How does a protein grip a surface where acidic side chains, which are well served by water, lie beside nonpolar ones? That is the problem posed by this site on an MPN domain-containing protein from Bacillaceae, where a glutamate-rich helix adjoins hydrophobic strand residues and loops of mixed character. All structures and binding effects described here are computed, and none has been measured.

The target sequence is: MTKDKLIIPESCYKVIMEHGRSNLPYESCGLVSGKGRHVQTVWKLVNEIKSDRRYFVGEKVIERTLEQIDKKKEKVIAIYHSHPATEPIPSSYDIVNHPNDELVMMIISYKSDKPQLKCYRVHNKTYNECLFLIDPNS

The starting design, a 92-residue minibinder, is: RRLRARVRRRRLPSGDSELVIVRGTYEDENGREGRFTLVFQFTFSPPSSLPVFRTIPPDSSAEAPQAIASRAKELGKRDLAAAIRYLLSLAR

The two are predicted to dock like this:
């Protein structure tokens, strides 16, 4: 499904990876925005709960972030979170709490020494992988 | 069964999108109390609705917020105004 492949600048990937690493052993989360399938901006969010399996962000932070995305003339493409100790595979909780099947779910895992990013589309309480490319000179 | 909600709407600076924020508490059939916040972004050209939400704490049920989001999405497929009216109606 080539039109669903995300293009993620290496700089954006590094922000997601560094955010997740710095938040260990707790789950990190954020929003990703851009235009079409091109990711442009990563919006790190502060997880308000100390949990290795859950995240929560207050409504005012989300509202302010969406305002900033709109001011940049971008659209929300994805929500990301980290798995500090498990594979980058959606849990039942992740699937149930994913807000919209038009948003990509990004999971970065620190189970292995090298972080692993996976992207998913969630539909009808199930999921399938969403292809992506990390653009190295960006 | 018992849902209490507060609903806010806000136009985004571009004028092409509007946020609707639903903050609620409810008690399910098993007596479990849940709290949630749903944030919807409605874009008017091209029309779409895009909920971004966070269910509060892991001990809270996701049943009510899932139902609300699903209903708003279904209504929004045909008529964004209907989806917005539905969400506003949740405030009592």

Each round alters the parent sequence, meaning the best design so far, and substitutions are carried forward only when they improve on it.

What happens when L19Y puts an aromatic ring on the binder's second strand? The variant is predicted to bind much more weakly. Tyrosine lies against the target's Glu63 and Leu66 just as leucine does, and the fourth strand even gains contacts. These contacts do not explain the loss, though the ring may be awkward to accommodate.

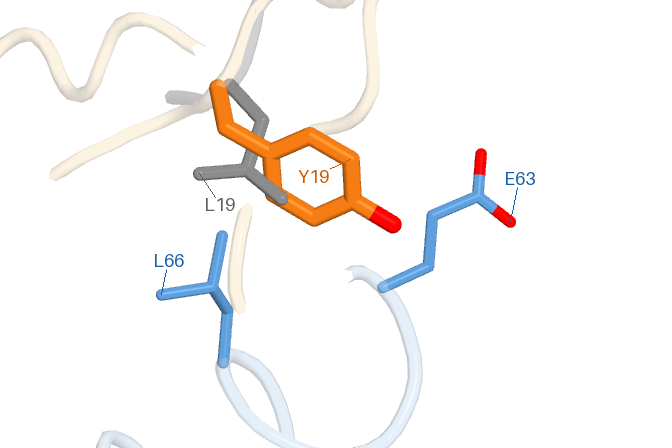
L19Y, with the old side chain in gray, the new one in orange, and target residues Glu63 and Leu66 in blue. Here and below, any dashes link polar atoms that lie close in one sampled model; the text counts only contacts that most of the models share.

Does R54G, which removes a side chain from the fourth strand, make a difference? Predicted binding weakens. Neither residue has a lasting contact with the target, although binder Arg8 loses its salt bridge to target Glu59. Glycine's flexibility may make the strand less stable.

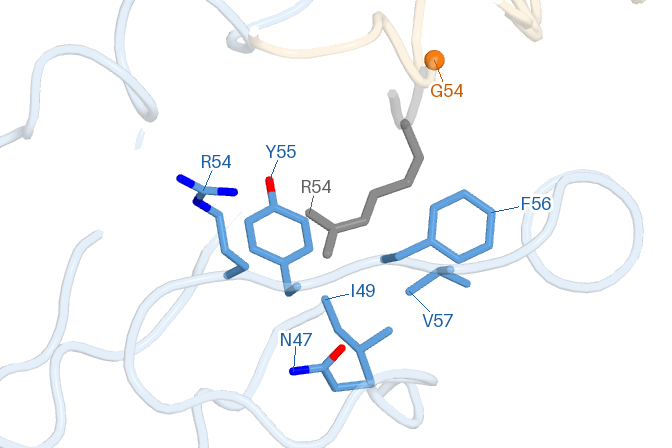
R54G near target residues including Ile49, Tyr55, Phe56 and Val57.

How does K73R, an exchange of positive residues in the binder's helix, fare? Computed binding is about the same. Lysine forms a salt bridge with target Asp101, whereas arginine only grazes Pro99, Asn100 and Asp101, suggesting that this bridge contributes little.

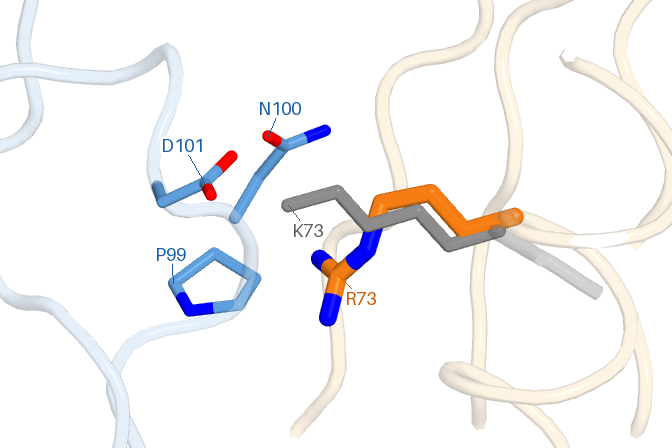
K73R beside target Pro99, Asn100 and Asp101.

What comes of making R8T and S49A together? This design is predicted to bind more weakly. On the first strand, Thr8 gives up arginine's salt bridges to target Glu59 and Glu63. On the fourth, Ala49 lacks serine's backbone hydrogen bond to target Asn100. Either loss could be responsible.

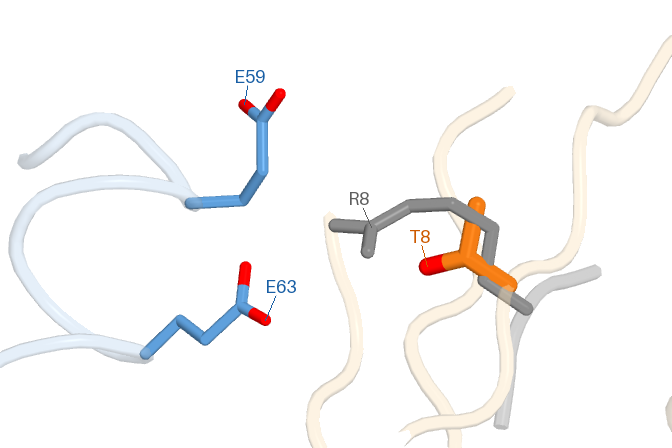
R8T with target Glu59 and Glu63.

Would a positive charge facing the acidic helix, through L19K, suit the site? The model has it binding far more weakly. Leucine rests on target Glu63 and Leu66, but the lysine variant cannot be placed reliably. Taken with tyrosine, this suggests that position 19 needs a nonpolar side chain of moderate size.

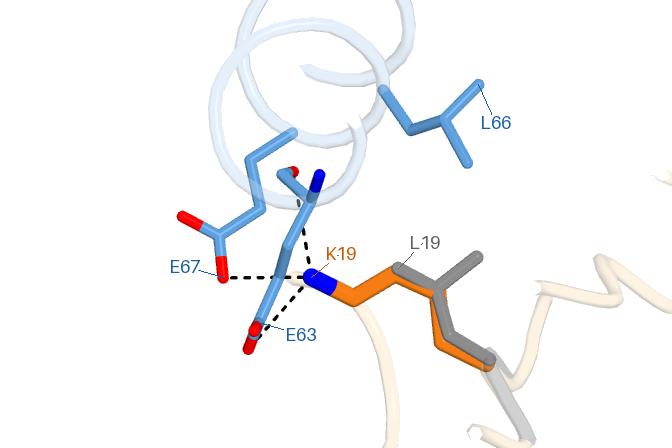
L19K with target Glu63, Leu66 and Glu67.

And what does lysine do on the fourth strand, as P51K? The variant is predicted to bind more tightly and becomes the parent sequence. Proline touches target Asn100, while lysine lies against Val76 and Leu103. The binder shifts, so that its Val52 meets target Pro99 and its Phe53 reaches target Leu31 and Leu66. Proline restricts the backbone and lacks an amide hydrogen, so its removal may matter as much as the arrival of lysine.

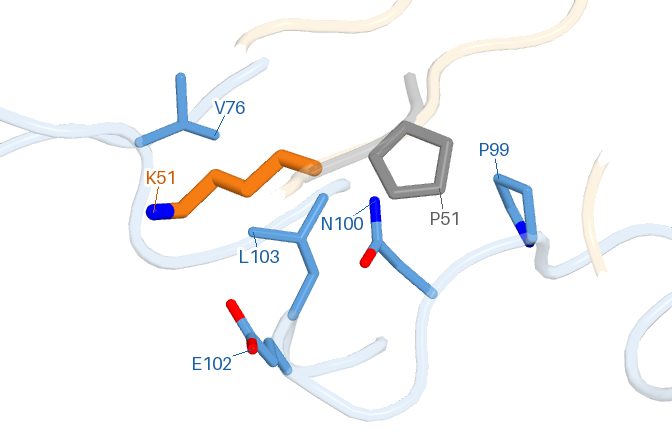
P51K among target Val76, Pro99, Asn100, Glu102 and Leu103.

What follows from enlarging a nearby ring with F53W? Modelled binding becomes much weaker. Phenylalanine sits among the target's Leu31, Ile62, Leu66, Val76, Ile79 and Leu103. Tryptophan keeps most of these but trades Ile79 for Pro99, while binder Val52 and Thr55 lose their packing against target Pro99 and Val57, respectively. The larger ring probably disturbs the seating of the strand.

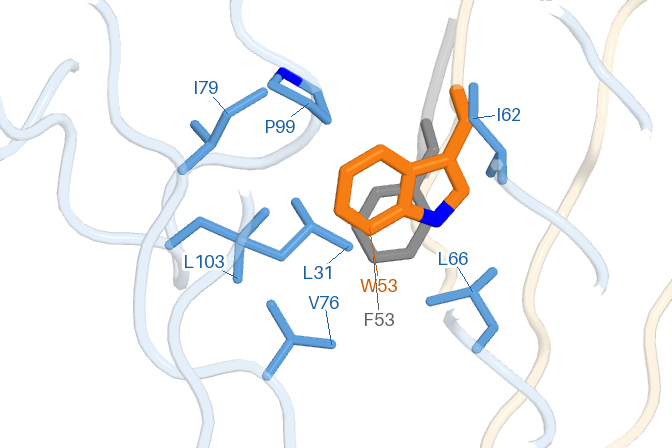
F53W amid target Leu31, Ile62, Leu66, Val76, Ile79, Pro99 and Leu103.

Does the first strand distinguish arginine from lysine in R10K? Predicted affinity hardly moves. Lysine preserves the salt bridges to target Glu63 and Glu67, as its charge allows, and the contacts lost elsewhere carry no evident net cost.

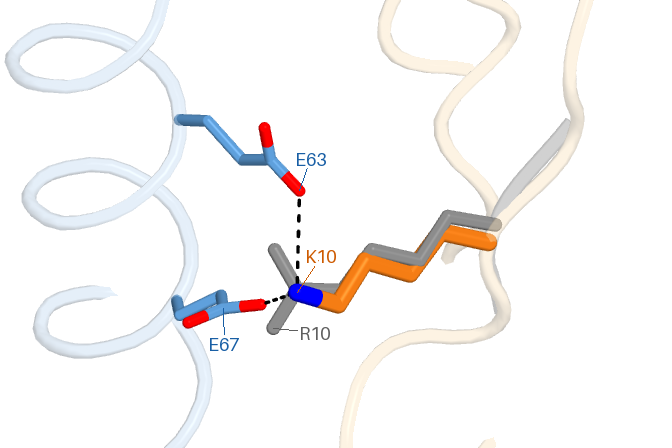
R10K facing target Glu63 and Glu67.

What if one round combines R10Y and F53V? The pair is predicted to bind far more weakly, and no dependable arrangement of the complex emerges. Tyrosine removes the charge that pairs with target Glu63 and Glu67, and valine removes the ring from the hydrophobic patch. Their separate effects cannot be told apart here.

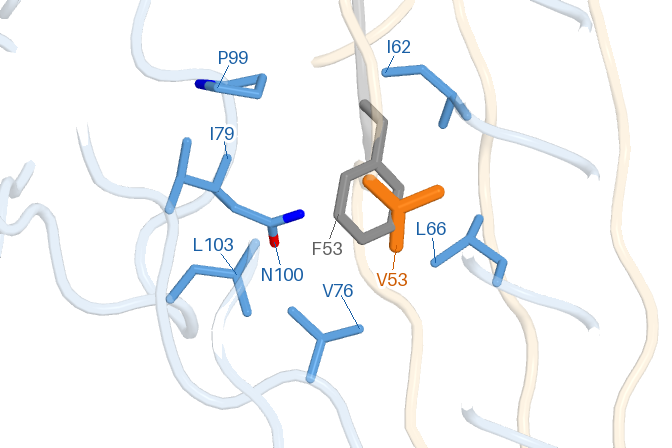
F53V, laid onto the earlier design's pose, near target residues including Ile62, Leu66, Val76 and Leu103.

Can a single methyl group, removed from the third strand by T37S, matter? The prediction is tighter binding, and Ser37 joins the parent sequence. Both residues touch target Glu59 and hydrogen-bond to it. Elsewhere, binder Pro57 gains contact with target Phe56, and binder Thr55 loses it with target Ile62. The local contacts offer no explanation, but a smaller residue may let the sheet settle differently.

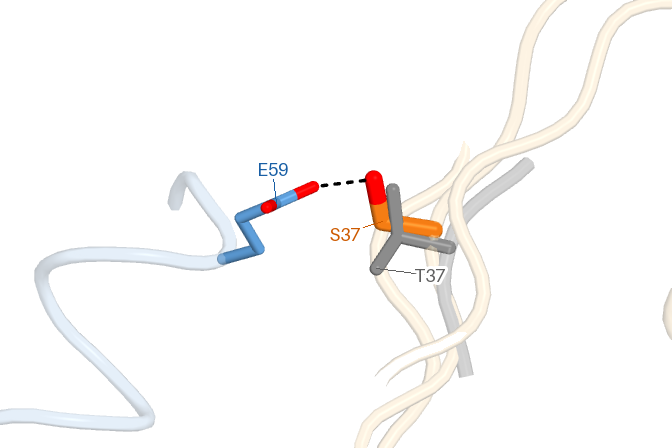
T37S next to target Glu59.

What does D16G do by taking an acid out of a binder loop? It leaves computed binding essentially unchanged. Aspartate only brushes target Lys75 in this parent sequence, and glycine has no persistent partner, so there seems to be little to lose.

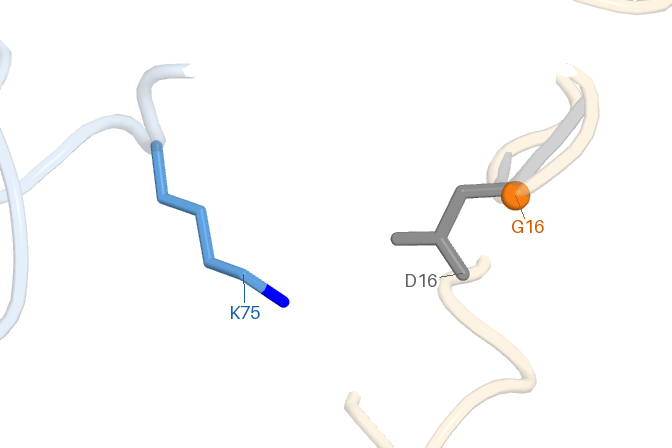
D16G near target Lys75.

How does the design respond to F53A alone? It is expected to bind more weakly. In the current parent sequence, phenylalanine contacts target Ile62, Leu66, Val76 and Leu103, whereas alanine scarcely reaches Ile62 and Pro99. A new hydrogen bond from binder Arg54 to the backbone of target His98 apparently cannot make up for the lost nonpolar burial.

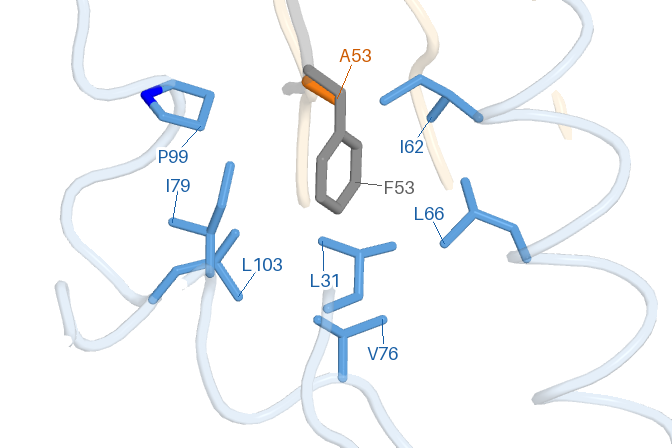
F53A with target residues including Ile62, Leu66, Val76, Pro99 and Leu103.

What is the effect of lengthening a helix side chain with A62K? Binding is predicted to stay level. Alanine is at the edge of contact with target Asn97, and lysine lies against both Tyr93 and Asn97. The cost of ordering a flexible chain may offset the added contact.

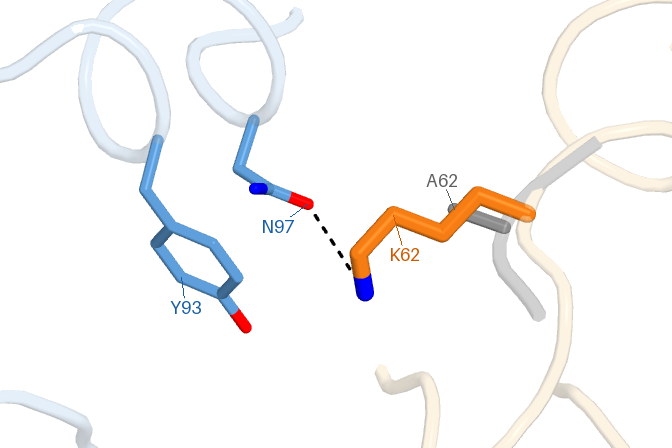
A62K beside target Tyr93 and Asn97.

How much is the hydroxyl removed by S37A worth? The variant is predicted to bind about as well as its parent. Alanine loses the hydrogen bond to target Glu59 but still touches that residue, and binder Arg23 now presses against it too. Since serine outdoes threonine and alanine matches serine, small size seems more important here than the hydroxyl.

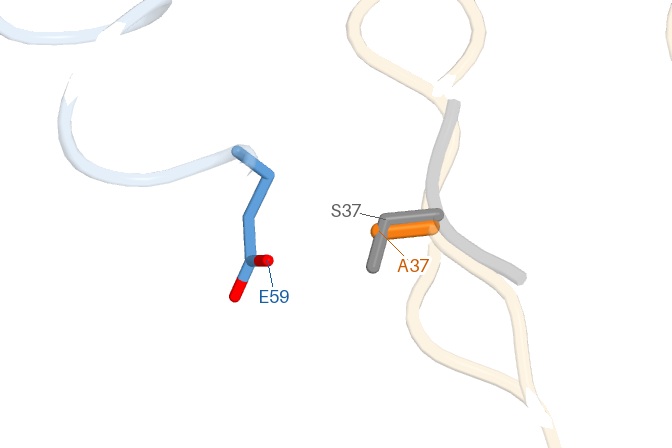
S37A with target Glu59.

Where does V39L, on the third strand, lead? There is no appreciable change in modelled affinity. Leucine keeps valine's contacts with target Glu59 and Ile62 and adds Glu63, but binder Leu19 loses Glu63. Despite other new contacts, the packing may be mostly redistributed.

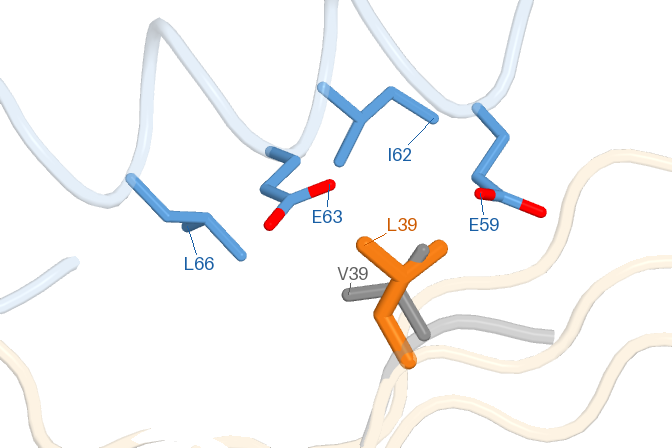
V39L against target Glu59, Ile62, Glu63 and Leu66.

What about V39I together with R54L? This variant is predicted to bind more tightly, and both substitutions enter the parent sequence. Ile39 adds target Glu63 to valine's contacts, as leucine does, while keeping the branching near the backbone that suits strands. Leu54 exchanges arginine's hydrogen bond to the backbone of target Val96 for packing against Asn97 and Pro99, and binder Gln66 takes up a bond to that backbone. Better nonpolar fit is a plausible cause, but neither substitution can be credited alone.

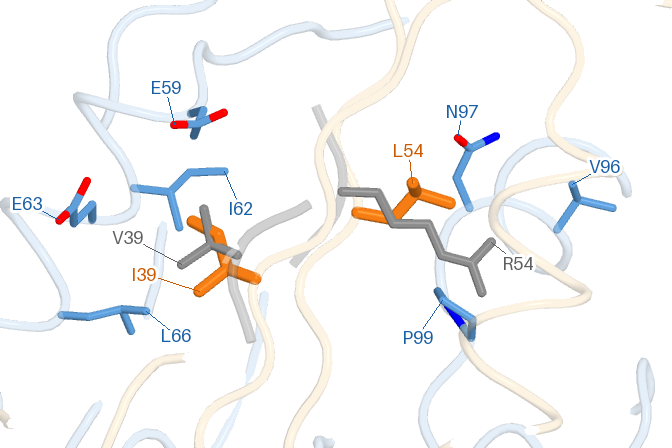
V39I and R54L with target residues including Glu59, Ile62, Glu63, Val96, Asn97 and Pro99.

What happens when R10V removes a charge from the first strand? Predicted binding holds roughly steady. The salt bridges to target Glu63 and Glu67 disappear, and valine makes only glancing contact with them. Such bridges may repay little more than the cost of drawing their charges away from water.

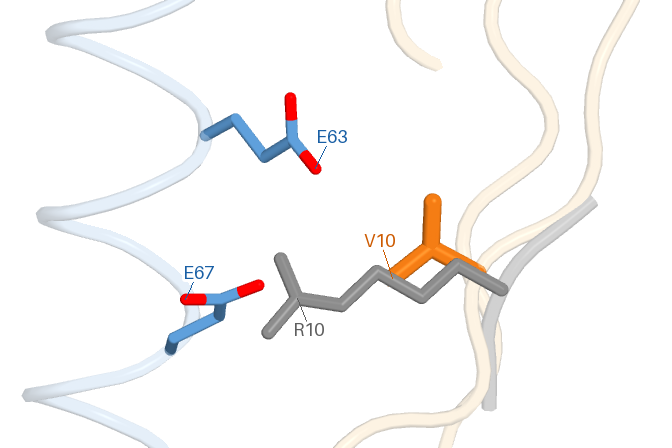
R10V opposite target Glu63 and Glu67.

How does replacing a loop proline, in P13H, turn out? The computed affinity is much as before. Proline touches target Glu67 and Lys71, while histidine keeps Lys71 and makes a backbone hydrogen bond to Asp70. The exchange appears to be an even one.

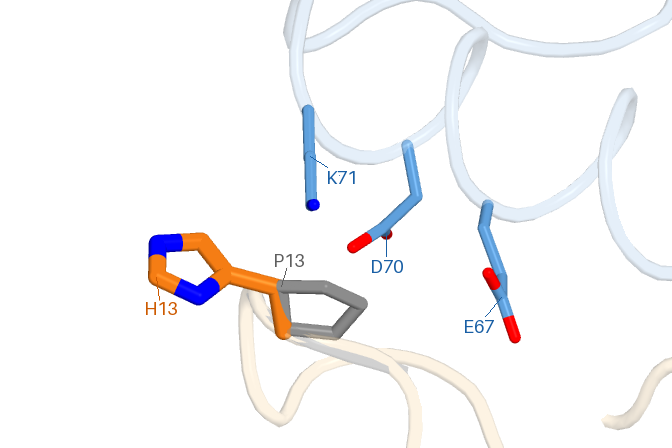
P13H near target Glu67, Asp70 and Lys71.

Does R23K, on the second strand, alter anything? The design is predicted to bind about equally well, so the parent sequence stands. Lysine retains the salt bridge to target Glu59 and also packs against it, perhaps compensating for the contacts that binder Arg8 and Ile21 lose with that glutamate.

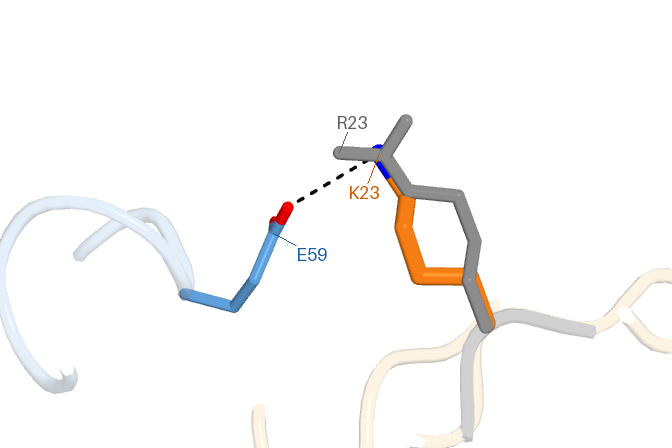
R23K beside target Glu59.

The best design overall carries T37S, V39I, P51K and R54L. It is predicted to bind far more tightly than the starting design, and its interface is modelled with confidence.

Its sequence is: RRLRARVRRRRLPSGDSELVIVRGTYEDENGREGRFSLIFQFTFSPPSSLKVFLTIPPDSSAEAPQAIASRAKELGKRDLAAAIRYLLSLAR

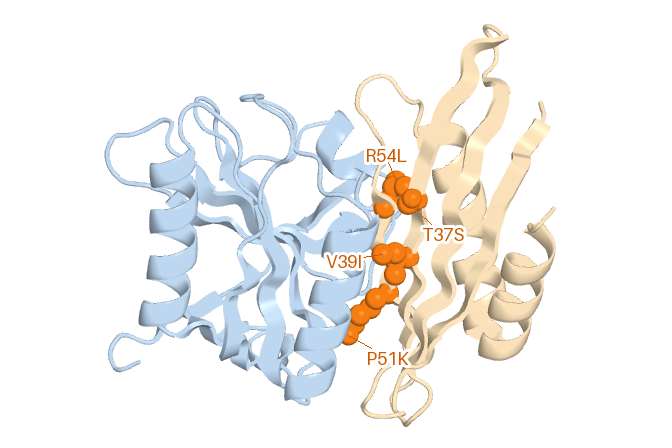
The final complex, with the target in pale blue, the binder in pale orange, and side chains that differ from the start as orange spheres.

What, then, does this target want from a binder? The predictions favor a carefully sized nonpolar center. Binder Phe53 covers target Ile62, Leu66, Val76, Ile79 and Leu103, and binder Leu19 meets Leu66. Around the phenylalanine, they favor lysine over proline at position 51, where it hydrogen-bonds to the backbone of target Val76. They also favor a small residue, serine or alanine, at position 37, and the combination of Ile39 against the target's helix with Leu54 against its loop.

Positive residues at binder positions 8, 10 and 23 complement the acidic helix, but the predictions are more forgiving here. Lysine serves at 10 or 23, and even valine is tolerated at 10. Arg8 is prudent to keep, although its removal is tested only alongside S49A. The choices to avoid are tyrosine or lysine at 19, tryptophan or alanine at 53, glycine at 54, and R10Y combined with F53V.